User: The target is a bacterial four-helix bundle protein: MEQKKFNLEERLIEFCVLALEAIEELPNTKVGKYFEDQIMRSCSSPALNYGEAQAAESRKDFIHKMKIILKELRETSISFKILSRKGVLNTDKSKATMQEVGELIAIFTKSIETAEKNS

The starting minibinder is: MLEEEFKEIFKEIKKFVIKNFKGIVLFFDLISILYRISKNPNLTPEEKLEEQIEVQKEVLEELKKEE

Co-folded model of the target and the binder:
């Protein structure tokens, strides 16, 4: 229990790793390669953009940066839902990814709503 | 008492979040984690509270960095 339990940047990194591991199971088909490429970009973008959000110098800039992160989380979520519905990705890791991205979407959605309400 | 310690740290966290808009996302991340701990079937009520207090301390530390 000596490791920190709270670090949002680390949580976003771990989410990215989980998503990347989940897509290792995609078939080597046009559909599989398309979504592999899309998910690689969208699942990594939240962690990559989080530093920019924390460096924001105004509330408006912060909200903008968080909306970019939320957009990428939503894209990742929908990509996994599509693959699940198509039946090409239904592993424990893909289910864990879908659960985590749902939680992250809620965090960023509520944060943006709260920040906009108070602006 | 653990319950009182939880409440005192949570109150401090809210004070920092009100003062710094960047803390809003850390606050909702905290709420997510506290809920996850509360639903962990492998922990006793006392263990849940201890873990929740530790997470709150870490959040407060992060909030002080963004001050």
């Amino acid at each position: 229990m000596e490791q920190k339990k709270f670090n949002l940047e680390e949580r976003l990194i771990e989410f990215c790793v989980l998503a990347l591991e989940a897509i290792e199971e995609l078939p080597n088909t046009k559909v599989g390669k398309y979504f592999e490429d899309q998910i690689m970009r969208s699942c990594s973008s939240p962690a990559l953009n989080y530093g920019e959000a924390q460096a924001a110098e105004s509330r408006k800039d912060f909200i903008h940066k968080m909306k970019i992160i939320l957009k990428e989380l939503r894209e990742t979520s929908i990509s996994f839902k599509i693959l699940s519905r198509k039946g090409v990705l239904n592993t424990d890791k893909s289910k864990a990814t879908m659960q985590e991205v749902g939680e992250l979407i809620a965090i960023f959605t509520k944060s943006i709503e709260t920040a906009e309400k108070n602006s | 008492m653990l319950e009182e310690e939880f409440k005192e740290i949570f109150k401090e966290i809210k004070k920092f979040v009100i003062k710094n808009f960047k803390g809003i996302v850390l606050f909702f991340d905290l709420i997510s984690i506290l809920y996850r701990i509360s639903k962990n079937p492998n922990l006793t009520p006392e263990e849940k509270l201890e873990e929740q207090i530790e997470v709150q301390k870490e959040v407060l530390e992060e909030l002080k960095k963004e001050e």

Advisor: All structures and changes in binding described here are computed, not measured.

User: Consider phenylalanine 28 to tyrosine in binder helix 2, with valine 59 to alanine in helix 3. Phe28 lies against target Ile107, Lys110 and Ser111, and Val59 against target Phe6. Does this raise, lower or preserve binding?

Advisor: It raises predicted binding, making this the best design so far. Tyr28 keeps its neighbours, and its hydroxyl hydrogen-bonds to target Thr114. Ala59 still touches Phe6, now joined by binder Leu30. The new bond may help, though either substitution could be responsible.

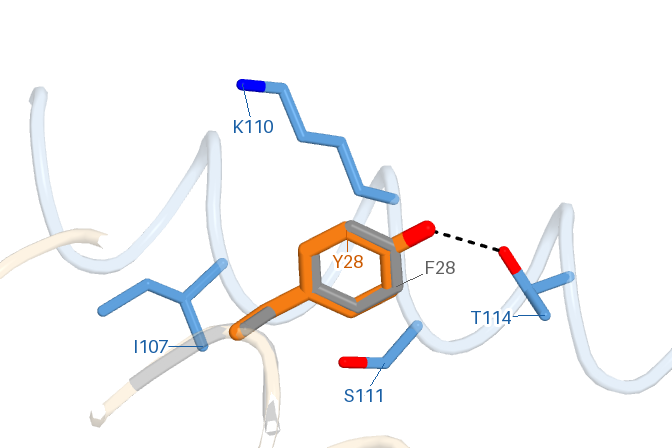
Phenylalanine 28 to tyrosine near target Ile107, Lys110 and Thr114, with the old side chain gray, the new one orange and target residues blue. The close-ups each come from a single predicted structure, whose polar contacts are dashed; some don't hold up in repeat predictions, and the text doesn't count them.

User: Do arginine 36 to alanine (helix 2) and glutamate 58 to threonine (helix 3) disrupt association? Arg36 forms salt bridges with target Glu100 and Glu103, near the like-charged Arg11. Glu58 rests on target Lys4 and Lys5 and hydrogen-bonds to the backbone of Lys5 and Phe6.

Advisor: Yes, predicted association is severely disrupted. No reliable pose emerges, so the cause is uncertain, but shortening two polar side chains together may remove too much support.

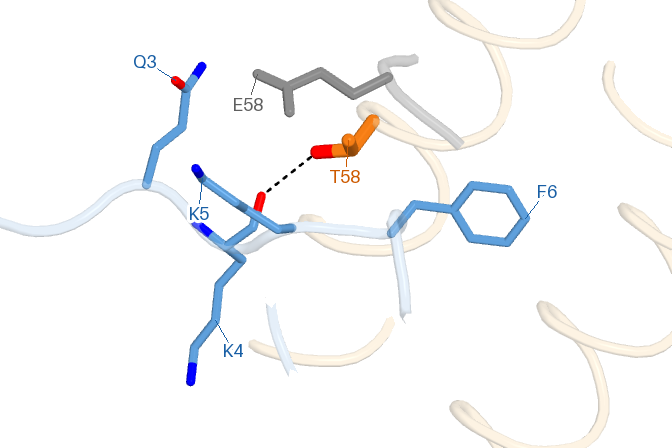
Glutamate 58 to threonine near target Lys4, Lys5 and Phe6.

User: Tell me whether tyrosine 35 to lysine (helix 2) with glutamate 66 to leucine (helix 3) gains or loses affinity. Tyr35 has no consistent target contact, and Glu66 only grazes target Gln54.

Advisor: It gains predicted affinity and becomes the best design so far, carrying all four substitutions forward. Leu66 still only grazes Gln54, Lys35 sits near the like-charged target Lys110, and binder Tyr28 now also leans on target Thr114. These contacts don't readily explain the gain.

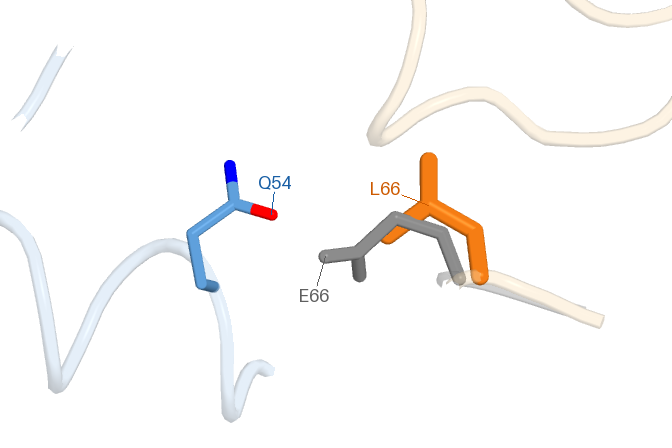
Glutamate 66 to leucine near target Gln54.

User: What's the verdict on leucine 26 to valine with arginine 36 to tyrosine? Leu26, in helix 2, contacts target Phe6 and Leu8, while Arg36 pairs with the two target glutamates.

Advisor: Unfavourable, with weaker predicted binding. Val26 reaches only Phe6, and Tyr36 finds no lasting partner. Reduced hydrophobic contact, the lost salt bridges or both could account for it.

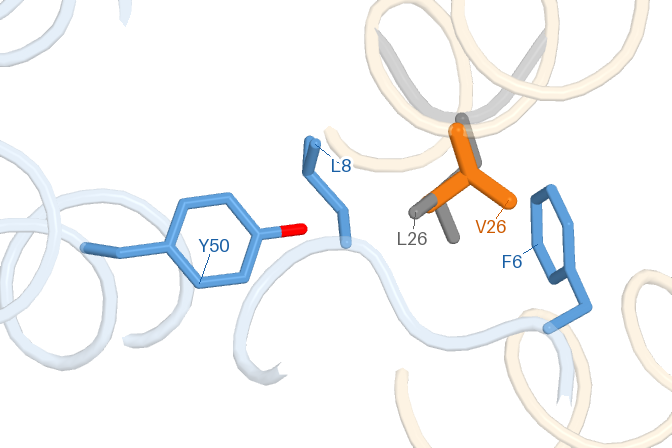
Leucine 26 to valine near target Phe6 and Leu8.

User: Would lysine 22 to isoleucine with isoleucine 33 to valine, both in helix 2, be preferred over the best design so far? Lys22 touches target Phe62 and hydrogen-bonds to the backbone of Gln54 and Ala56. Ile33 rests on target Phe6.

Advisor: No, the best design so far is predicted to bind far better. Ile22 keeps only Phe62, Val33 just brushes Phe6 and Arg11, and binder Val25 loses target Phe62 and Met66. Isoleucine has no amino group to offer backbone carbonyls, which probably contributes.

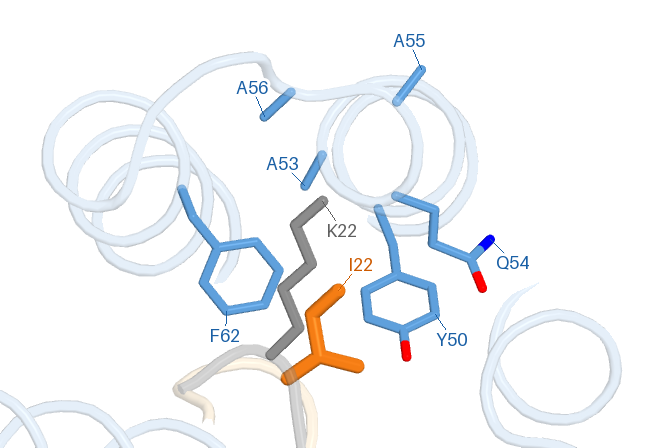
Lysine 22 to isoleucine near target Gln54, Ala56 and Phe62.

User: Do phenylalanine 21 to methionine and aspartate 29 to tyrosine, in helix 2, make association less stable? Phe21 lies against target Ser58, Arg59 and Phe62. Asp29 touches target Phe6 and Leu8 and forms a salt bridge with Arg11.

Advisor: Yes, the modelled association becomes less stable. Met21 trades Ser58 for target Ile63 and Ala115, and binder Lys22 loses target Ala56. Tyr29 gives up the salt bridge but contacts more of the target, hydrogen-bonding to Asn7's backbone. Losing the ring at 21 may outweigh that.

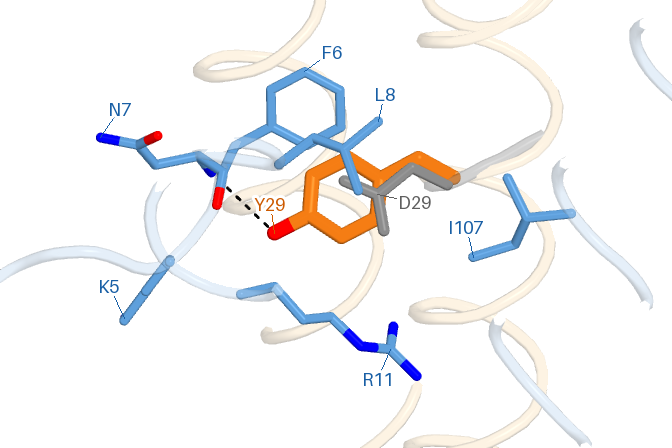
Aspartate 29 to tyrosine near target Phe6, Asn7, Leu8 and Arg11.

User: Consider lysine 22 to methionine with serine 32 to histidine. Lys22 makes its two backbone hydrogen bonds, while Ser32, also in helix 2, hydrogen-bonds to target Arg11 and touches Ile107. What happens to binding?

Advisor: Predicted binding falls. Met22 touches target Ala56 and Phe62 without the hydrogen bonds, and His32 keeps only Ile107. Both Lys22 replacements suggest that a hydrophobic chain is not enough there, although neither is isolated.

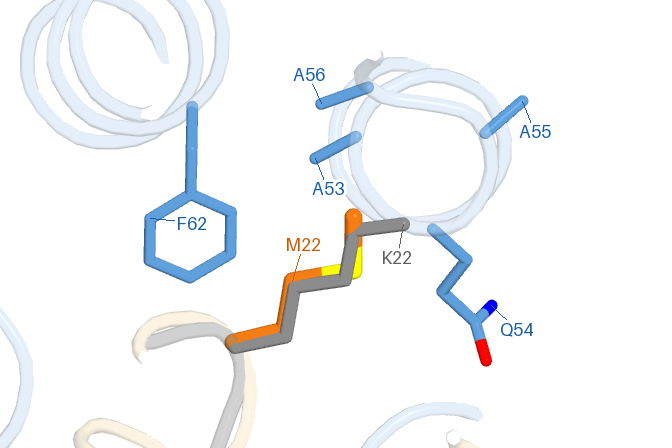
Lysine 22 to methionine near target Gln54, Ala56 and Phe62.

User: Do aspartate 29 to phenylalanine and serine 32 to aspartate disrupt association? Both original residues engage target Arg11.

Advisor: No, predicted association is essentially unaffected, so neither is kept. Phe29 spreads over target Phe6, Asn7, Leu8, Arg11 and Ile107. Asp32 takes over the Arg11 salt bridge but approaches the like-charged target Glu103, so gains and costs may cancel.

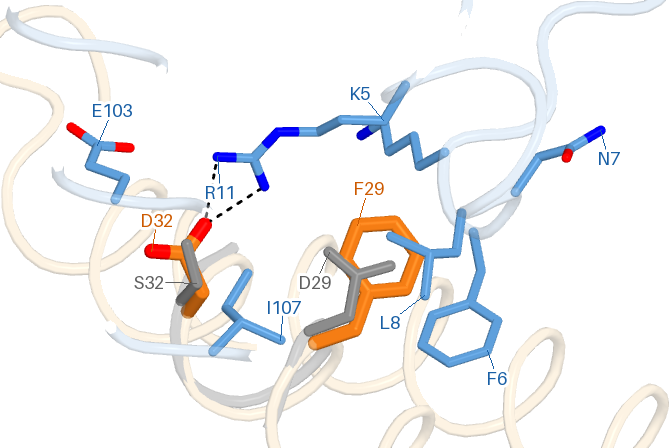
Aspartate 29 to phenylalanine and serine 32 to aspartate near target Phe6, Arg11, Glu103 and Ile107.

User: Does arginine 36 to glutamine with glutamate 58 to aspartate gain or lose affinity? Arg36 bridges to target Glu100 and Glu103, and Glu58 bonds to the backbone of target Lys5 and Phe6.

Advisor: Neither; predicted affinity is about unchanged. Gln36 only skims target Arg11 and Glu103, and Asp58 simply touches Phe6. The lost bonds therefore seem dispensable and cannot alone explain the drop with alanine and threonine. Removing repulsion from Arg11 may compensate.

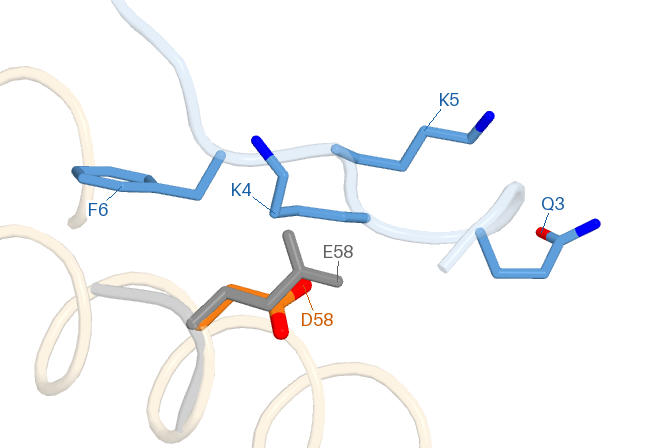
Glutamate 58 to aspartate near target Lys4, Lys5 and Phe6.

User: What's the verdict on tyrosine 28 to arginine with aspartate 29 to asparagine? Tyr28 covers target Ile107, Lys110, Ser111 and Thr114, and Asp29 pairs with target Arg11.

Advisor: Strongly unfavourable, with much weaker predicted binding and no trustworthy pose. Plausibly, removing a ring and an acid while adding positive charge suits a surface bearing Lys110 and Arg11 poorly.

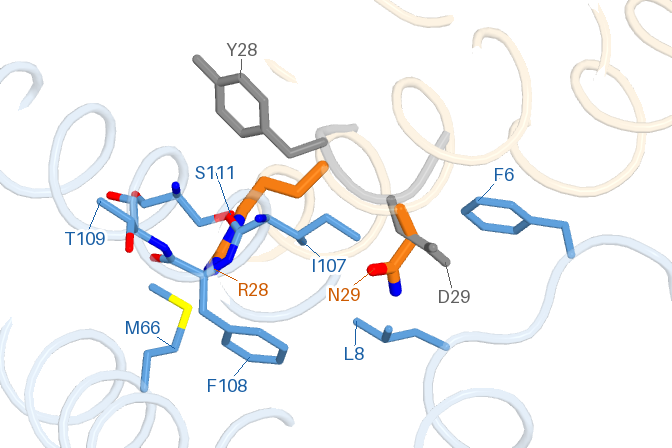
Tyrosine 28 to arginine and aspartate 29 to asparagine, laid onto the earlier design's pose near target Phe6, Leu8, Ile107 and Ser111.

User: Would glutamate 54 to lysine with leucine 66 to phenylalanine, in helix 3, be preferred? Binder Glu54 grazes target Lys5, and Leu66 grazes target Gln54.

Advisor: No; neither design is predicted to bind better. Lys54 makes no regular contact, while Phe66 settles against Gln54. Both positions seem too peripheral for these substitutions to matter.

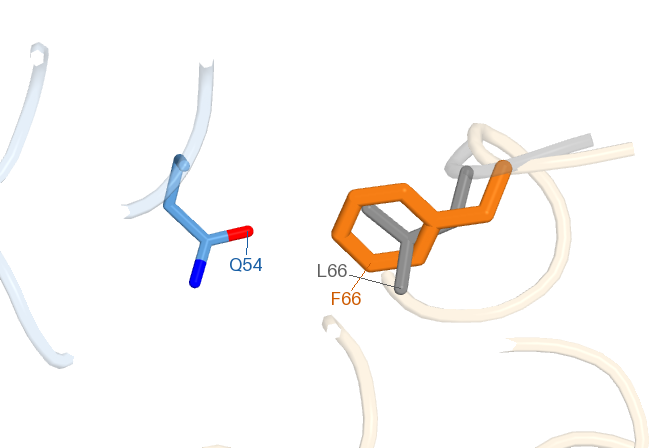
Leucine 66 to phenylalanine near target Gln54.

User: Do isoleucine 24 to tyrosine and leucine 30 to isoleucine, in helix 2, make association less stable? Ile24 sits against target Ser111, Thr114 and Ala115, and Leu30 against target Phe6.

Advisor: Yes, the computed association is less stable. Both keep their partners, but binder Val25 loses target Phe62 and gains a backbone hydrogen bond to Ser111. The bulkier tyrosine may shift the helix, though the contacts leave the cause unclear.

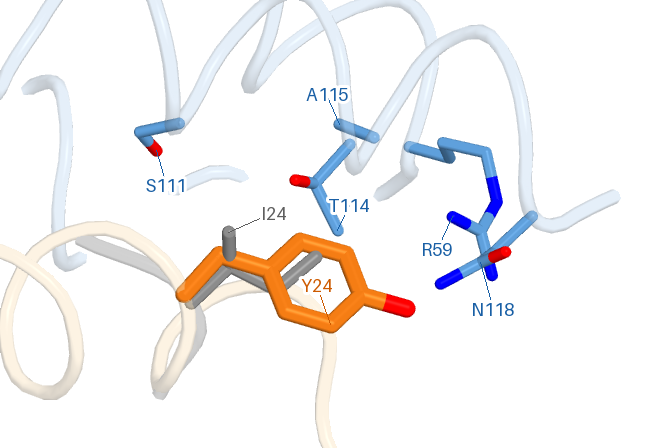
Isoleucine 24 to tyrosine near target Ser111, Thr114 and Ala115.

User: Consider phenylalanine 21 to tyrosine with glutamate 62 to tryptophan. Phe21 contacts target Ser58, Arg59 and Phe62. Glu62, in binder helix 3, pairs with target Lys4 and touches Phe6. Is binding raised, lowered or preserved?

Advisor: Predicted binding is preserved. Tyr21 keeps the ring's contacts and hydrogen-bonds to Ser58's backbone. Trp62 exchanges the salt bridge for a hydrogen bond to Phe6's backbone and contact with target Asn7, perhaps an even trade.

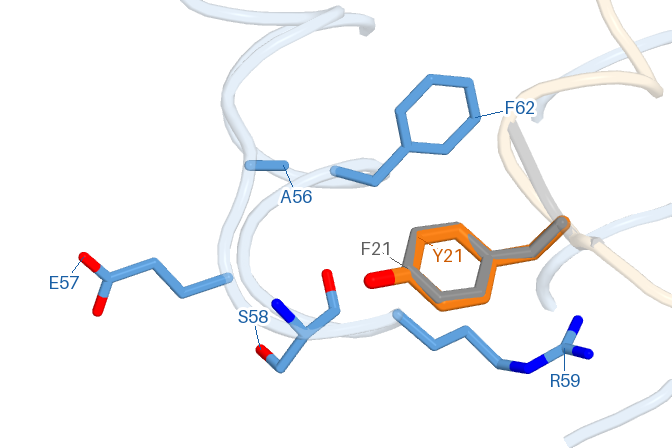
Phenylalanine 21 to tyrosine near target Ser58, Arg59 and Phe62.

User: Do valine 25 to proline and aspartate 29 to histidine disrupt association? Val25, in helix 2, nestles among target Leu8, Phe62, Met66, Phe108 and Ser111, while Asp29 pairs with target Arg11.

Advisor: No, modelled association is about the same. Pro25 loses Leu8 and Phe108 but gains target Tyr50, and His29 hydrogen-bonds to Arg11. Proline often strains helices, but its compact, nonpolar ring apparently fits this pocket.

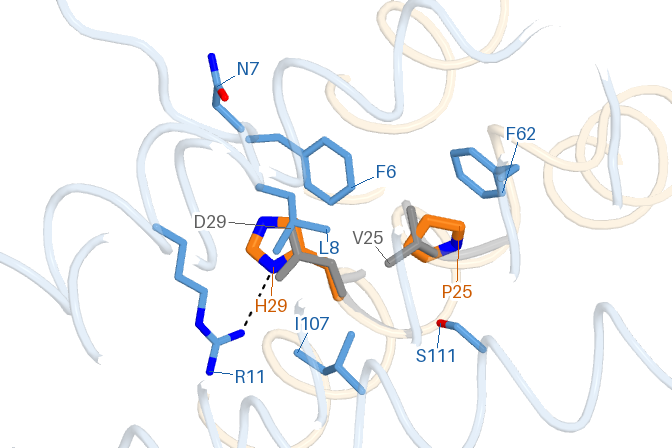
Valine 25 to proline and aspartate 29 to histidine near target Leu8, Arg11 and Phe62.

User: Does phenylalanine 21 to leucine with leucine 26 to isoleucine gain or lose affinity? Phe21 lies on target Ser58, Arg59 and Phe62, and Leu26 on target Phe6 and Leu8.

Advisor: It loses a great deal of predicted affinity. Like methionine, Leu21 leaves Ser58 for target Ile63 and Ala115, and binder Lys22 again loses target Ala56. Like valine, Ile26 misses Leu8. Shape seems to matter here beyond hydrophobicity.

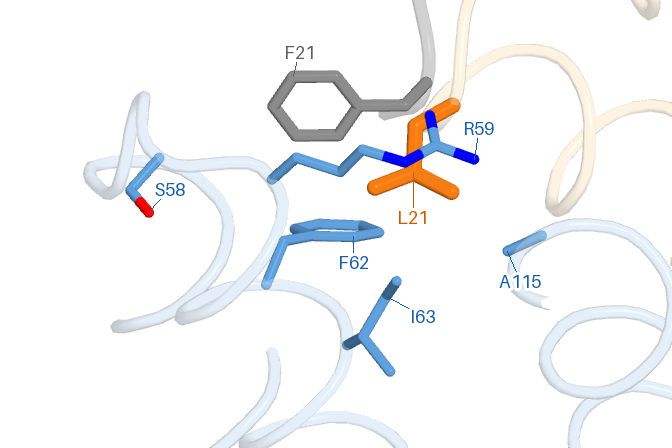
Phenylalanine 21 to leucine near target Arg59, Phe62, Ile63 and Ala115.

User: What's the verdict on valine 25 to tyrosine with lysine 35 to tryptophan? Val25 occupies the hydrophobic pocket, and Lys35 lies near target Lys110.

Advisor: Very unfavourable, with far weaker predicted binding. Tyr25 reaches target Ile112 but loses Leu8, binder Lys22 loses some contact with target Gln54, and Trp35 has no stable partner. Tyrosine probably crowds the pocket, though tryptophan may contribute.

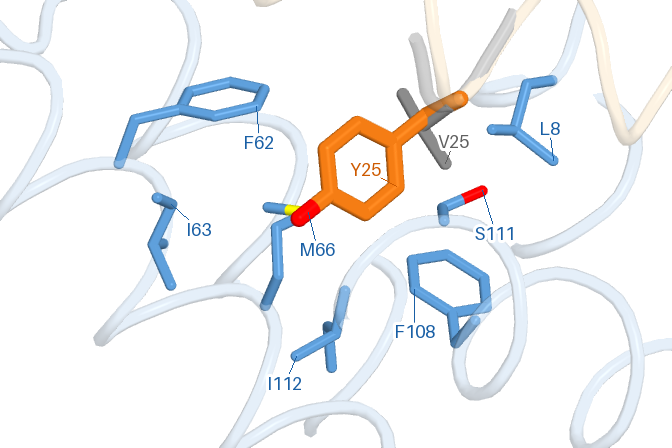
Valine 25 to tyrosine near target Phe62, Met66, Phe108 and Ile112.

User: Which design is best overall?

Advisor: The variant with Tyr28, Lys35, Ala59 and Leu66, which has a confidently modelled interface and is predicted to bind far better than the start: MLEEEFKEIFKEIKKFVIKNFKGIVLFYDLISILKRISKNPNLTPEEKLEEQIEVQKEALEELKKLE

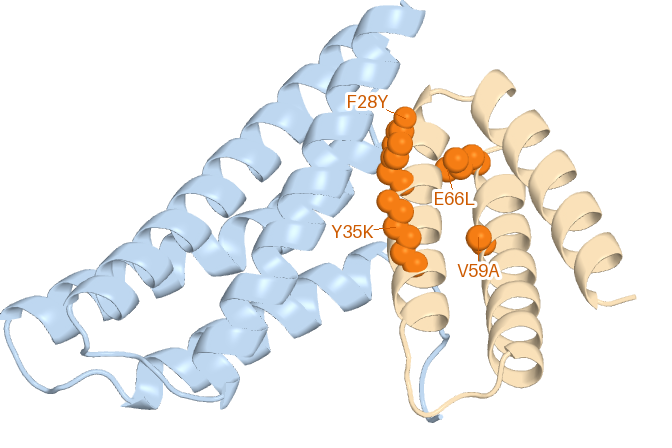
The final complex, with the target pale blue, the binder pale orange and side chains that differ from the start as orange spheres.

User: What does this target want from a binder?

Advisor: Binder helix 2 carries most of the interface, with helix 3 alongside the target's Lys4 to Phe6 loop. Since substitutions come in pairs, individual preferences are inferences.

The predictions favor an aromatic ring at binder position 21 against target Phe62, lysine at 22 for the backbone of target Gln54 and Ala56, and compact nonpolar residues at 24 and 25. They also favor leucine at 26 against target Phe6 and Leu8, tyrosine at 28 reaching target Thr114, and an acid or hydrogen-bonding partner for target Arg11 at 29 or 32. Binder positions 54, 62 and 66 appear more forgiving.

They argue against aliphatic replacements at 21 or 22, bulky rings at 24 or 25, beta-branched residues at 26, arginine at 28 with asparagine at 29, and alanine at 36 with threonine at 58.